# Designing a minibinder for an allene oxide cyclase barrel-like protein

How can a small helical protein grip a surface of beta strands where oily and charged side chains lie side by side? Covering the nonpolar groups is generally favorable, but any charge that loses its water needs a new partner. That is the problem posed by this target, a bacterial allene oxide cyclase barrel-like domain-containing protein.

The target sequence, which may be one domain of the protein, is: MANETLQTPAQGQICRSMAGLGNYNYAADGRSGVAALAGNLRGGVHFRQIGEFRDLGDGRLEGEFEHMFVTEDGSTLRTRDKSWGVAVPGTDYIVGGAAYTVVEGTGEFQDFKGTFRSWGTFAPKEGKAILRYEGQICRPD

The starting binder, with 63 residues and three helices, is: SYLDMTKEEIEEYSGDKELAESLVIVDEALERYPDAFDPDNPDFEEEMEKALEYLIEVLESKQ

A model of the two together, with the target as the first chain:
Amino acid sequence: MANETLQTPAQGQICRSMAGLGNYNYAADGRSGVAALAGNLRGGVHFRQIGEFRDLGDGRLEGEFEHMFVTEDGSTLRTRDKSWGVAVPGTDYIVGGAAYTVVEGTGEFQDFKGTFRSWGTFAPKEGKAILRYEGQICRPD
Amino acid sequence: SYLDMTKEEIEEYSGDKELAESLVIVDEALERYPDAFDPDNPDFEEEMEKALEYLIEVLESKQ
């Protein structure tokens, strides 16, 4: 299948599609880890939790993360992320999603900015998560 | 497309049947509230709240 390619710029921007899956594995501390990505960000990522999750009531949770993506050609993308979810009763699972804000990029991501999102299931006590990601980030042409 | 993977394909990808089943439930929430977690949409927080309410209702019915 053909790669999802950069869109033709309409207004002096070059954009990258972000779509795929991530298979997450937590480190022993349960607050950081690595993931293998498929799709447009094919490669790896290191992630870490920033601060503590906040309990918003009714099983709802809010948290913050940082991700450092490294694609197969060695390009990097660093994001600061906000996540929202709900605890699944009777399990340690949290289901929900996150918004990723680009902080910095190198290589094919140099000068890119914007946000993209993910959704899926987190099981940090089991050391696992699976997420879909989707969105678009752009840079000046 | 990675977004079109079936539950069985997701299970094979993740190696975890329970996680794959839970992702399908979250996918259904996003079908209902397609702007959830999309910060480029000005309504995303409202859509996110609705998606989380849906997830609570579905998951509580499974207890």

All structures here are predictions, and changes in binding are scored by a computational model rather than measured. Each mutant is made from the running best, initially the starting binder, and compared with it. Target residues are identified as such, and all others belong to the binder.

1. What happens when helix 2 takes Leu23 to Lys and Leu30 to Phe? Both leucines rest on target Trp119, and Leu23 also meets target Ile130 and Arg132. Predicted binding is greatly reduced, and no reliable complex emerges. A positive lysine among nonpolar groups and beside an arginine is a plausible cause, though the phenylalanine may contribute.

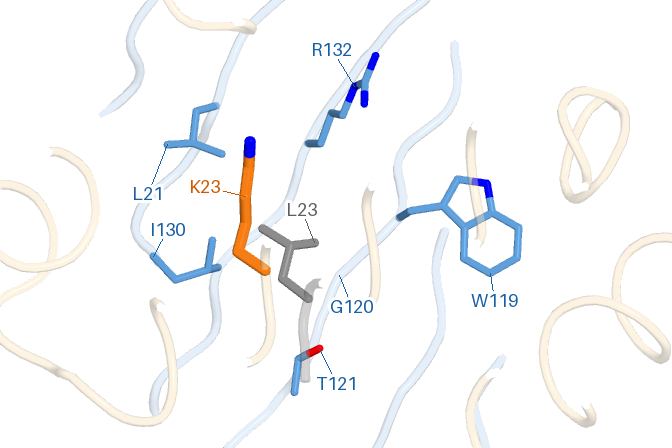
Leu23 to Lys near target Trp119, Ile130 and Arg132, with the old side chain gray, the new one orange and target residues blue. Here and below, any dashes link polar atoms that lie close in one sampled model; the text follows the consensus of the predictions, so the two can differ.

2. How does Leu30 to Phe fare alongside Tyr13 to Val? In helix 1, Tyr13 covers target Leu21, Asn23 and Ile130 and hydrogen-bonds to the backbone of target Ala36. The result is a large predicted loss. Phe30 still meets target Trp119, but Val13 only grazes target Leu21 and Asn23. Valine may be too short, although Phe30 remains a suspect too.

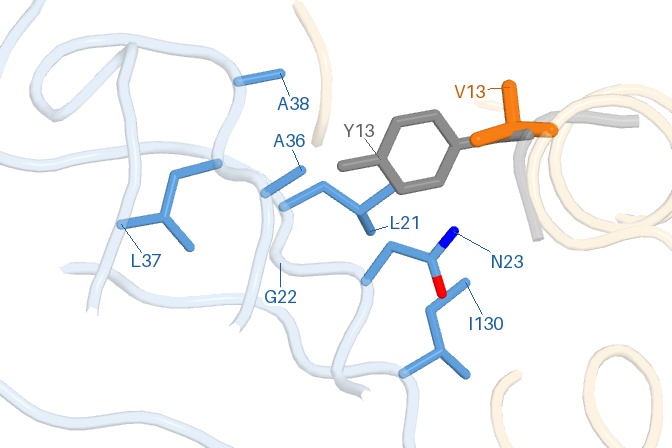
Tyr13 to Val beside target Leu21, Asn23, Ala36 and Ile130.

3. What follows from Leu3 to Gln, Ala36 to Arg and Phe44 to Tyr? Leu3, in the opening loop, contacts target Trp119 and Arg132. The loop backbone at Ala36 hydrogen-bonds to target Arg117, and Phe44 in helix 3 meets target Trp84. This mutant is far inferior by the score and cannot be placed with confidence. Repulsion between Arg36 and target Arg117 is one possible reason.

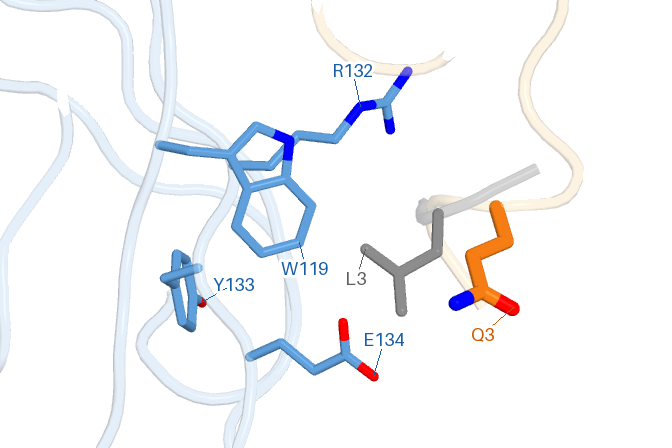
Leu3 to Gln near target Trp119, Arg132 and Glu134.

4. What about Pro34 to Leu, Asp35 to Glu and Leu55 to Phe? The Pro34 backbone hydrogen-bonds to target Arg117, which its loop neighbor Asp35 only brushes, while Leu55 in helix 3 touches target Val95. Predicted binding is sharply reduced. With no dependable structure, contacts cannot explain why, but a looser loop or a crowding ring might each matter.

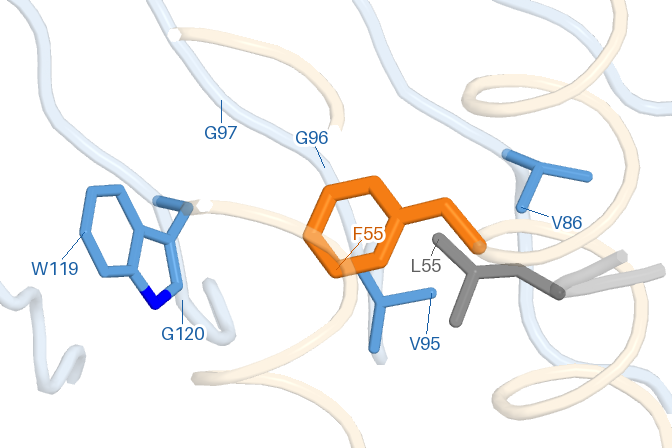
Leu55 to Phe, overlaid on the earlier pose, near target Val86, Val95 and Trp119.

5. Where do Leu3 to Lys, Glu18 to Ser and Phe37 to Leu lead? Leu3 lies against target Trp119 and Arg132, Glu18 in helix 2 against target Tyr93, and the loop residue Phe37 against target Trp84, Gly96, Gly97 and Arg117. They bring a predicted loss. Ser18 keeps its contact, but Lys3 hardly reaches the target and Leu37 leaves the glycines. Glycines leave a strand's backbone exposed, and a flat ring probably covers it better.

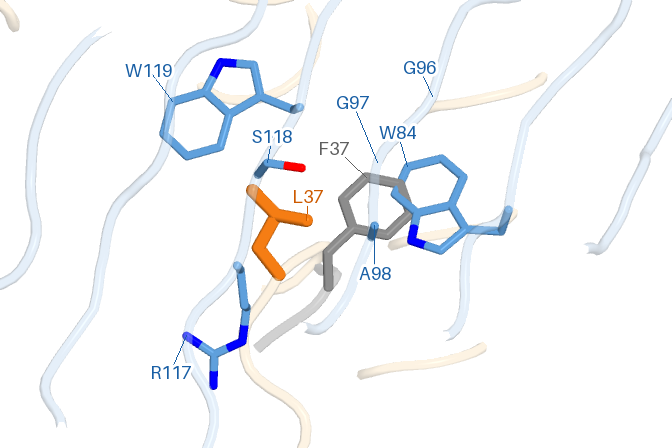
Phe37 to Leu among target Trp84, Gly96, Gly97 and Arg117.

6. How does that loop respond to Pro34 to Asp, Phe37 to Met and Asp40 to Gln? Pro34 and Phe37 engage target Arg117, and Asp40 hydrogen-bonds to target Thr115. The predicted loss is large, and the binder's position becomes uncertain. Giving up a rigid proline and an aromatic ring together may leave the loop poorly shaped for the strands.

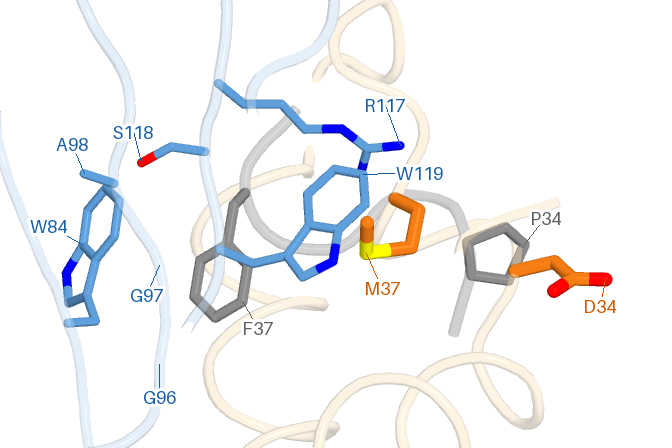
Phe37 to Met and Pro34 to Asp, overlaid on the earlier pose, near target Trp84, Gly97 and Arg117.

7. What do Asp27 to Leu and Pro39 to Asp do? Asp27 in helix 2 hydrogen-bonds to target Trp119 and forms a salt bridge with target Arg132, while the loop's Pro39 sits on target Ala99 and Thr115. Predicted binding is much reduced, with no trustworthy arrangement of the chains. Leucine cannot make aspartate's polar bonds, and a charge may be unwelcome beside target Ala99.

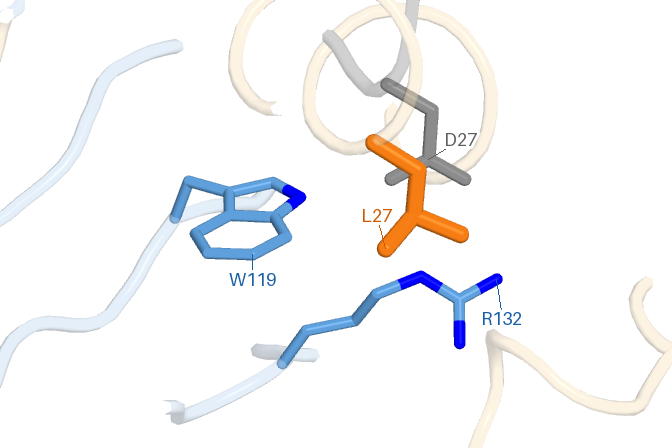
Asp27 to Leu, overlaid on the earlier pose, beside target Trp119 and Arg132.

8. What comes of Ser22 to Gly with Pro39 to Leu? Ser22 in helix 2 hydrogen-bonds to target Thr121, and Pro39 touches target Ala99 and Thr115. Predicted binding is greatly improved, and both mutations enter the running best. Leu39 rests on target Ala99, while Gly22 makes little contact. Nearby, the Leu19 backbone gains a hydrogen bond to target Thr121, Leu23 reaches target Gly120, and Ser14 meets target Ile130. Removing the serine side chain may let helix 2 settle closer, though neither mutation is tested alone.

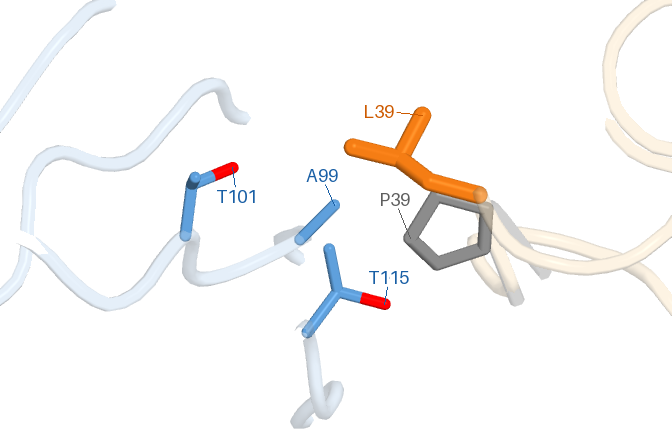
Pro39 to Leu near target Ala99, Thr101 and Thr115.

9. How do Leu3 to Thr and Leu23 to Gly compare? Both leucines contact target Arg132, and Leu23 also spans target Gly120, Ile130 and Leu131. The mutant is inferior by the score. Thr3 only skims target Arg132, and Gly23 keeps just a backbone hydrogen bond to target Thr121. The missing nonpolar packing is a likely cost.

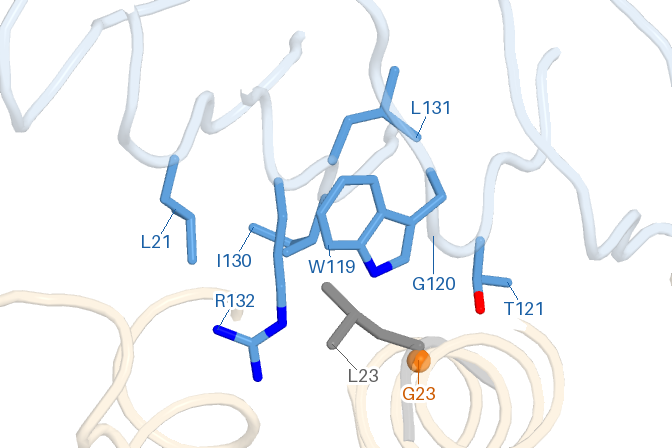
Leu23 to Gly beside target Gly120, Thr121, Ile130 and Arg132.

10. What if Ala36 to Arg is paired with Phe37 to Met? Ala36 still hydrogen-bonds through its backbone to target Arg117, and Phe37 covers the glycines by target Trp84. A large predicted loss follows, without a convincing complex. Both mutations appear in earlier losses, consistent with charge repulsion, a missing ring or both.

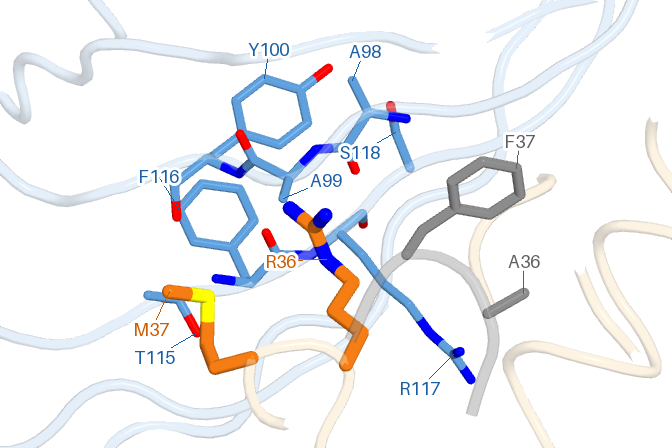
Phe37 to Met and Ala36 to Arg, overlaid on the earlier pose, near target Ala98, Thr115 and Arg117.

11. What is the effect of Tyr13 to Ile, Glu18 to Met and Met48 to Lys? Tyr13 contacts target Leu21, Asn23 and Ile130, Glu18 meets target Tyr93, and Met48 in helix 3 lies on target Trp84. This is a predicted gain, and all three join the running best. Ile13 holds target Leu21 and Ile130, Met18 adds target Thr91, and Lys48 stays on the tryptophan. Elsewhere, Ile10 reaches target Ile130 and Glu49 regains a salt bridge with target Arg60. Isoleucine may offer reach that valine lacks, but the credit cannot be divided.

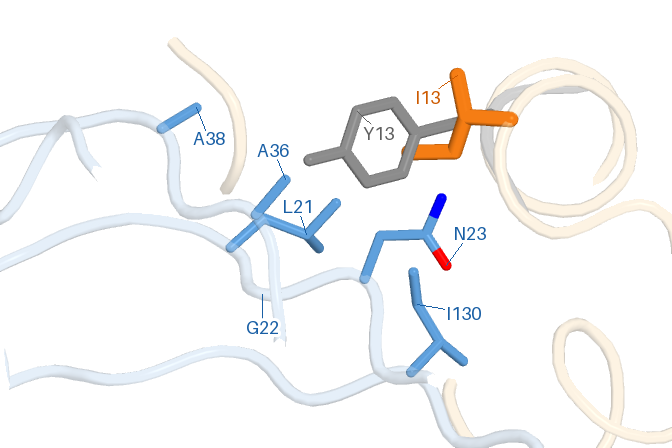
Tyr13 to Ile beside target Leu21, Asn23 and Ile130.

12. How does the binder take Met5 to Tyr, Leu52 to Ala and Glu53 to Asp? Met5, in the opening loop, scarcely touches target Arg132. In helix 3, Leu52 covers target Trp84, Gly85 and Val86, and Glu53 brushes target Arg60. Superior by the score, this mutant becomes the running best. Tyr5 meets target Leu21 and makes a backbone hydrogen bond to target Arg132, Ala52 retains target Trp84, and Asp53 forms a salt bridge with target Arg60. These additions may outweigh the packing surrendered at position 52.

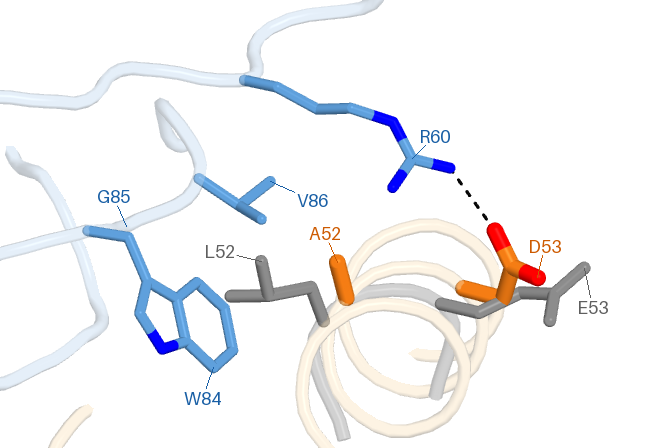
Leu52 to Ala and Glu53 to Asp near target Arg60, Trp84 and Val86.

13. What results from Leu3 to Gly, Phe44 to Tyr and Asp53 to Glu? Leu3 touches target Arg132 and Glu134, Phe44 now only grazes target Trp84, and Asp53 pairs with target Arg60. Predicted binding is essentially unchanged, so the running best stays. Gly3 preserves a backbone hydrogen bond to target Arg132, Tyr44 remains peripheral, and Glu53 loses the salt bridge. Neither that bridge nor the Leu3 side chain appears essential.

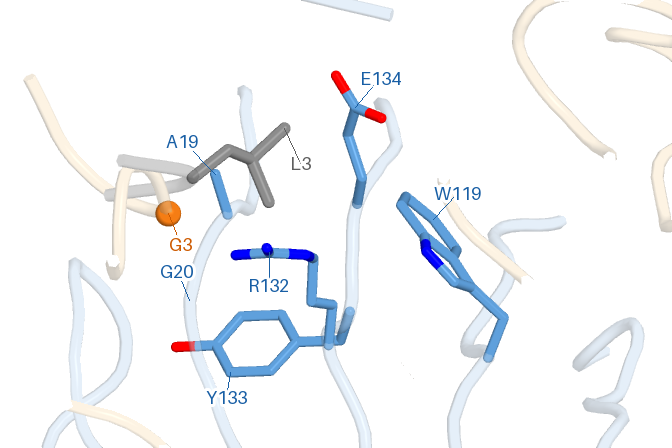
Leu3 to Gly near target Ala19, Arg132 and Glu134.

14. What about Leu3 to Pro with Leu19 to Phe? The Leu3 backbone bonds to target Arg132, while Leu19 in helix 2 nestles among target Tyr93, Thr121, Lys128, Ala129 and Ile130. Predicted binding is strongly reduced. Pro3 loses the hydrogen bond. Phe19 keeps its neighbors and adds target Ala123, but Ile13 loses contact with target Leu21. Proline may distort the opening loop, or the larger ring may displace helix 1.

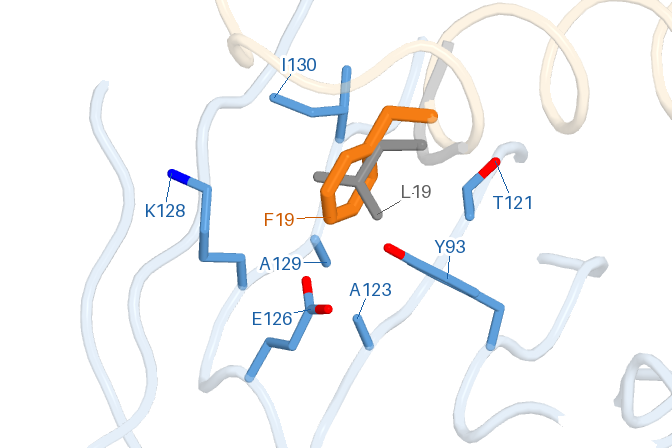
Leu19 to Phe among target Tyr93, Ala123, Lys128 and Ile130.

15. Where do Met18 to Leu, Leu19 to Ala and Leu55 to Pro take the design? Met18 meets target Thr91 and Tyr93, Leu19 fills the adjoining niche, and Leu55 contacts target Trp84, Val86 and Val95. By the score, the result is far inferior. Leu18 retains only target Tyr93, the binder's Ala19 only target Thr121, and Pro55 only target Val95. Thinner packing probably matters, and proline may also disrupt helix 3.

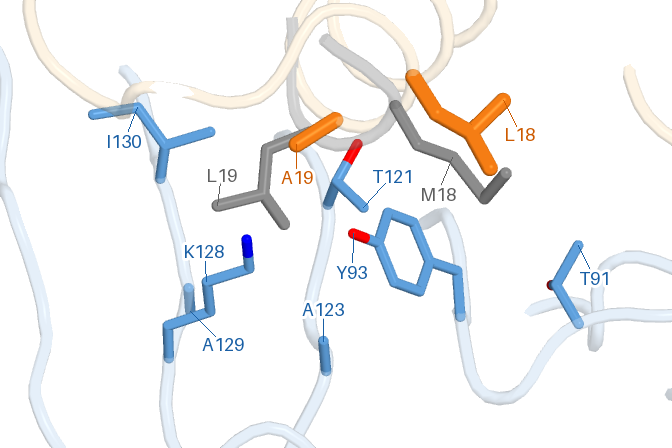
Leu19 to Ala and Met18 to Leu near target Thr91, Tyr93 and Thr121.

16. How do Leu19 to Glu and Leu39 to Ile fare? Leu19 occupies its niche by target Lys128, and Leu39 touches target Lys82 and Ala99. Predicted binding is about level, and neither mutation is kept. Ile39 adds target Thr115. Glu19 preserves leucine's contacts and hydrogen-bonds to the backbone of target Ala129. Its similar reach may maintain the fit, with the nearby lysine easing the cost of its charge.

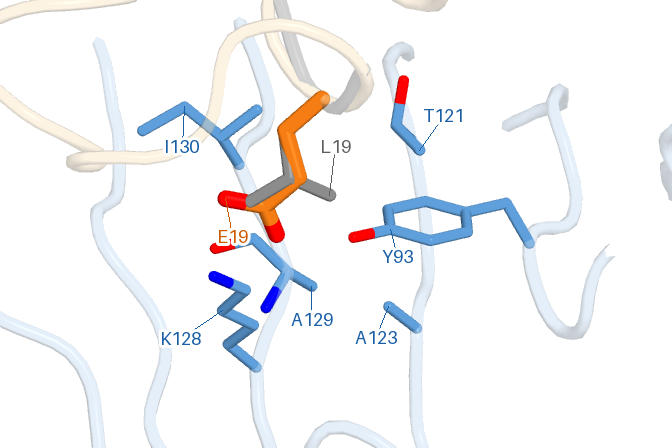
Leu19 to Glu among target Tyr93, Lys128, Ala129 and Ile130.

17. What happens with Met18 to Ile, Leu19 to Val and Leu30 to Ile? The first two share target Tyr93, and Leu30 leans on target Trp119. There is a large predicted loss. Ile18 gives up target Thr91 and Val19 gives up target Ala129, while Ile30 keeps its contact. All three replacements branch next to the backbone, which tends to suit helices poorly and may strain helix 2.

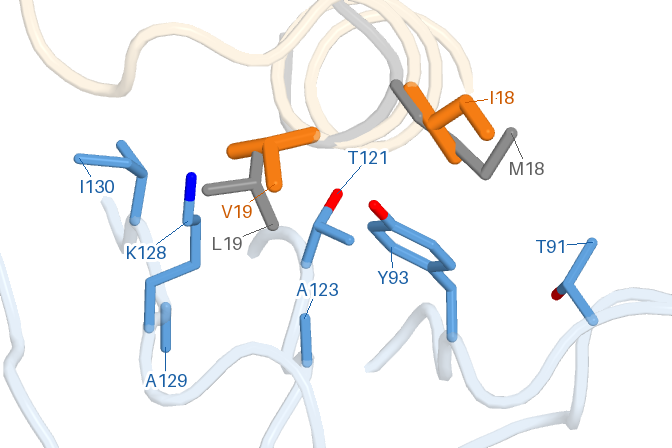
Leu19 to Val and Met18 to Ile near target Thr91, Tyr93 and Ala129.

18. What follows from Ile10 to Val, Leu19 to Trp and Leu59 to Trp? Ile10 in helix 1 and Leu19 both touch target Ile130, while Leu59 in helix 3 rests on target Val88 and Pro89. Predicted binding is heavily reduced, and the binder has no reliable placement. Tryptophan may be too bulky for one or both leucine sites.

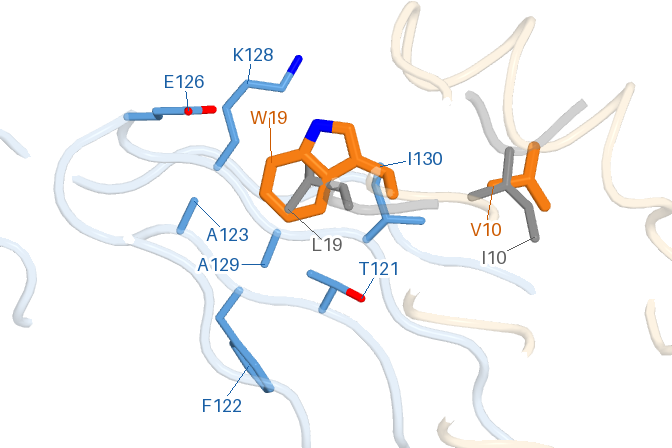
Leu19 to Trp and Ile10 to Val, overlaid on the earlier pose, near target Thr121, Lys128 and Ile130.

19. What do Asp27 to Arg, Ala52 to Val and Leu59 to Val bring? Asp27 bonds to target Trp119 and Arg132, Ala52 touches target Trp84, and Leu59 covers target Val88 and Pro89. The answer is a predicted loss. Arg27 lies against target Trp119 without aspartate's polar bonds, Val52 shifts to target Arg60, and Val59 loses target Val88. Reversing the charge beside target Arg132 probably contributes.

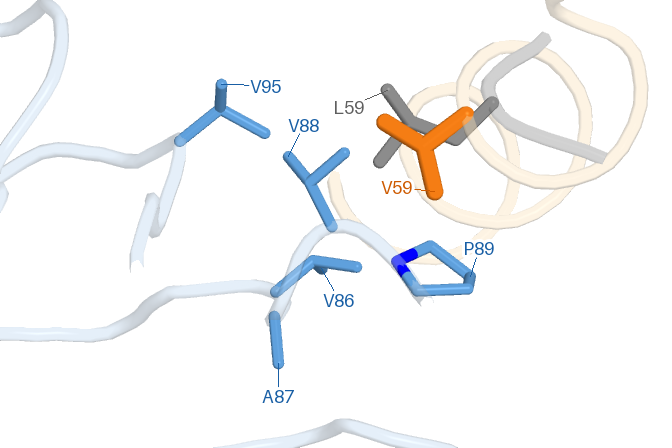
Leu59 to Val near target Val86, Val88 and Pro89.

The best design overall is mutant 12, far superior to the start by the score and with a confidently predicted interface. It carries Met5 to Tyr, Tyr13 to Ile, Glu18 to Met, Ser22 to Gly, Pro39 to Leu, Met48 to Lys, Leu52 to Ala and Glu53 to Asp.

Its sequence is: SYLDYTKEEIEEISGDKMLAEGLVIVDEALERYPDAFDLDNPDFEEEKEKAADYLIEVLESKQ

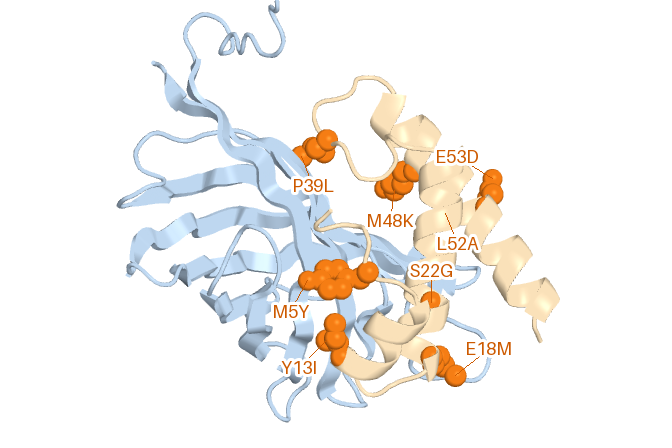
The whole final complex, with the target pale blue, the binder pale orange and side chains that differ from the start as orange spheres.

The predictions favor a binder whose second helix lies close along the strands bearing target Trp119, Thr121 and Ile130. That means leucine's reach at position 19, where glutamate also appears tolerated, a tiny residue at 22, and nonpolar packing from Leu23, Val26 and Leu30. Asp27 supplies an acidic partner for target Arg132. In the following loop, they favor aromatic Phe37 over target Gly96 and Gly97, and leucine or isoleucine at 39 against target Ala99.

Around this center, Tyr5 and Ile13 cover target Leu21, Met18 lies on target Tyr93, and Leu55, Ile56 and Leu59 line the nonpolar patch around target Val86. Lys48 pairs with target Glu62, and Glu49 and Asp53 with target Arg60, although position 53, like 3 and 44, seems to allow some freedom.

Because the mutations come in groups, advice about any single position is an inference. With that caution, the predictions favor avoiding positive charges at 23, 27 and 36 beside the target's arginines, much larger or smaller residues at 19, loss of the ring at 37, proline within helix 3, and several added valines or isoleucines in helix 2.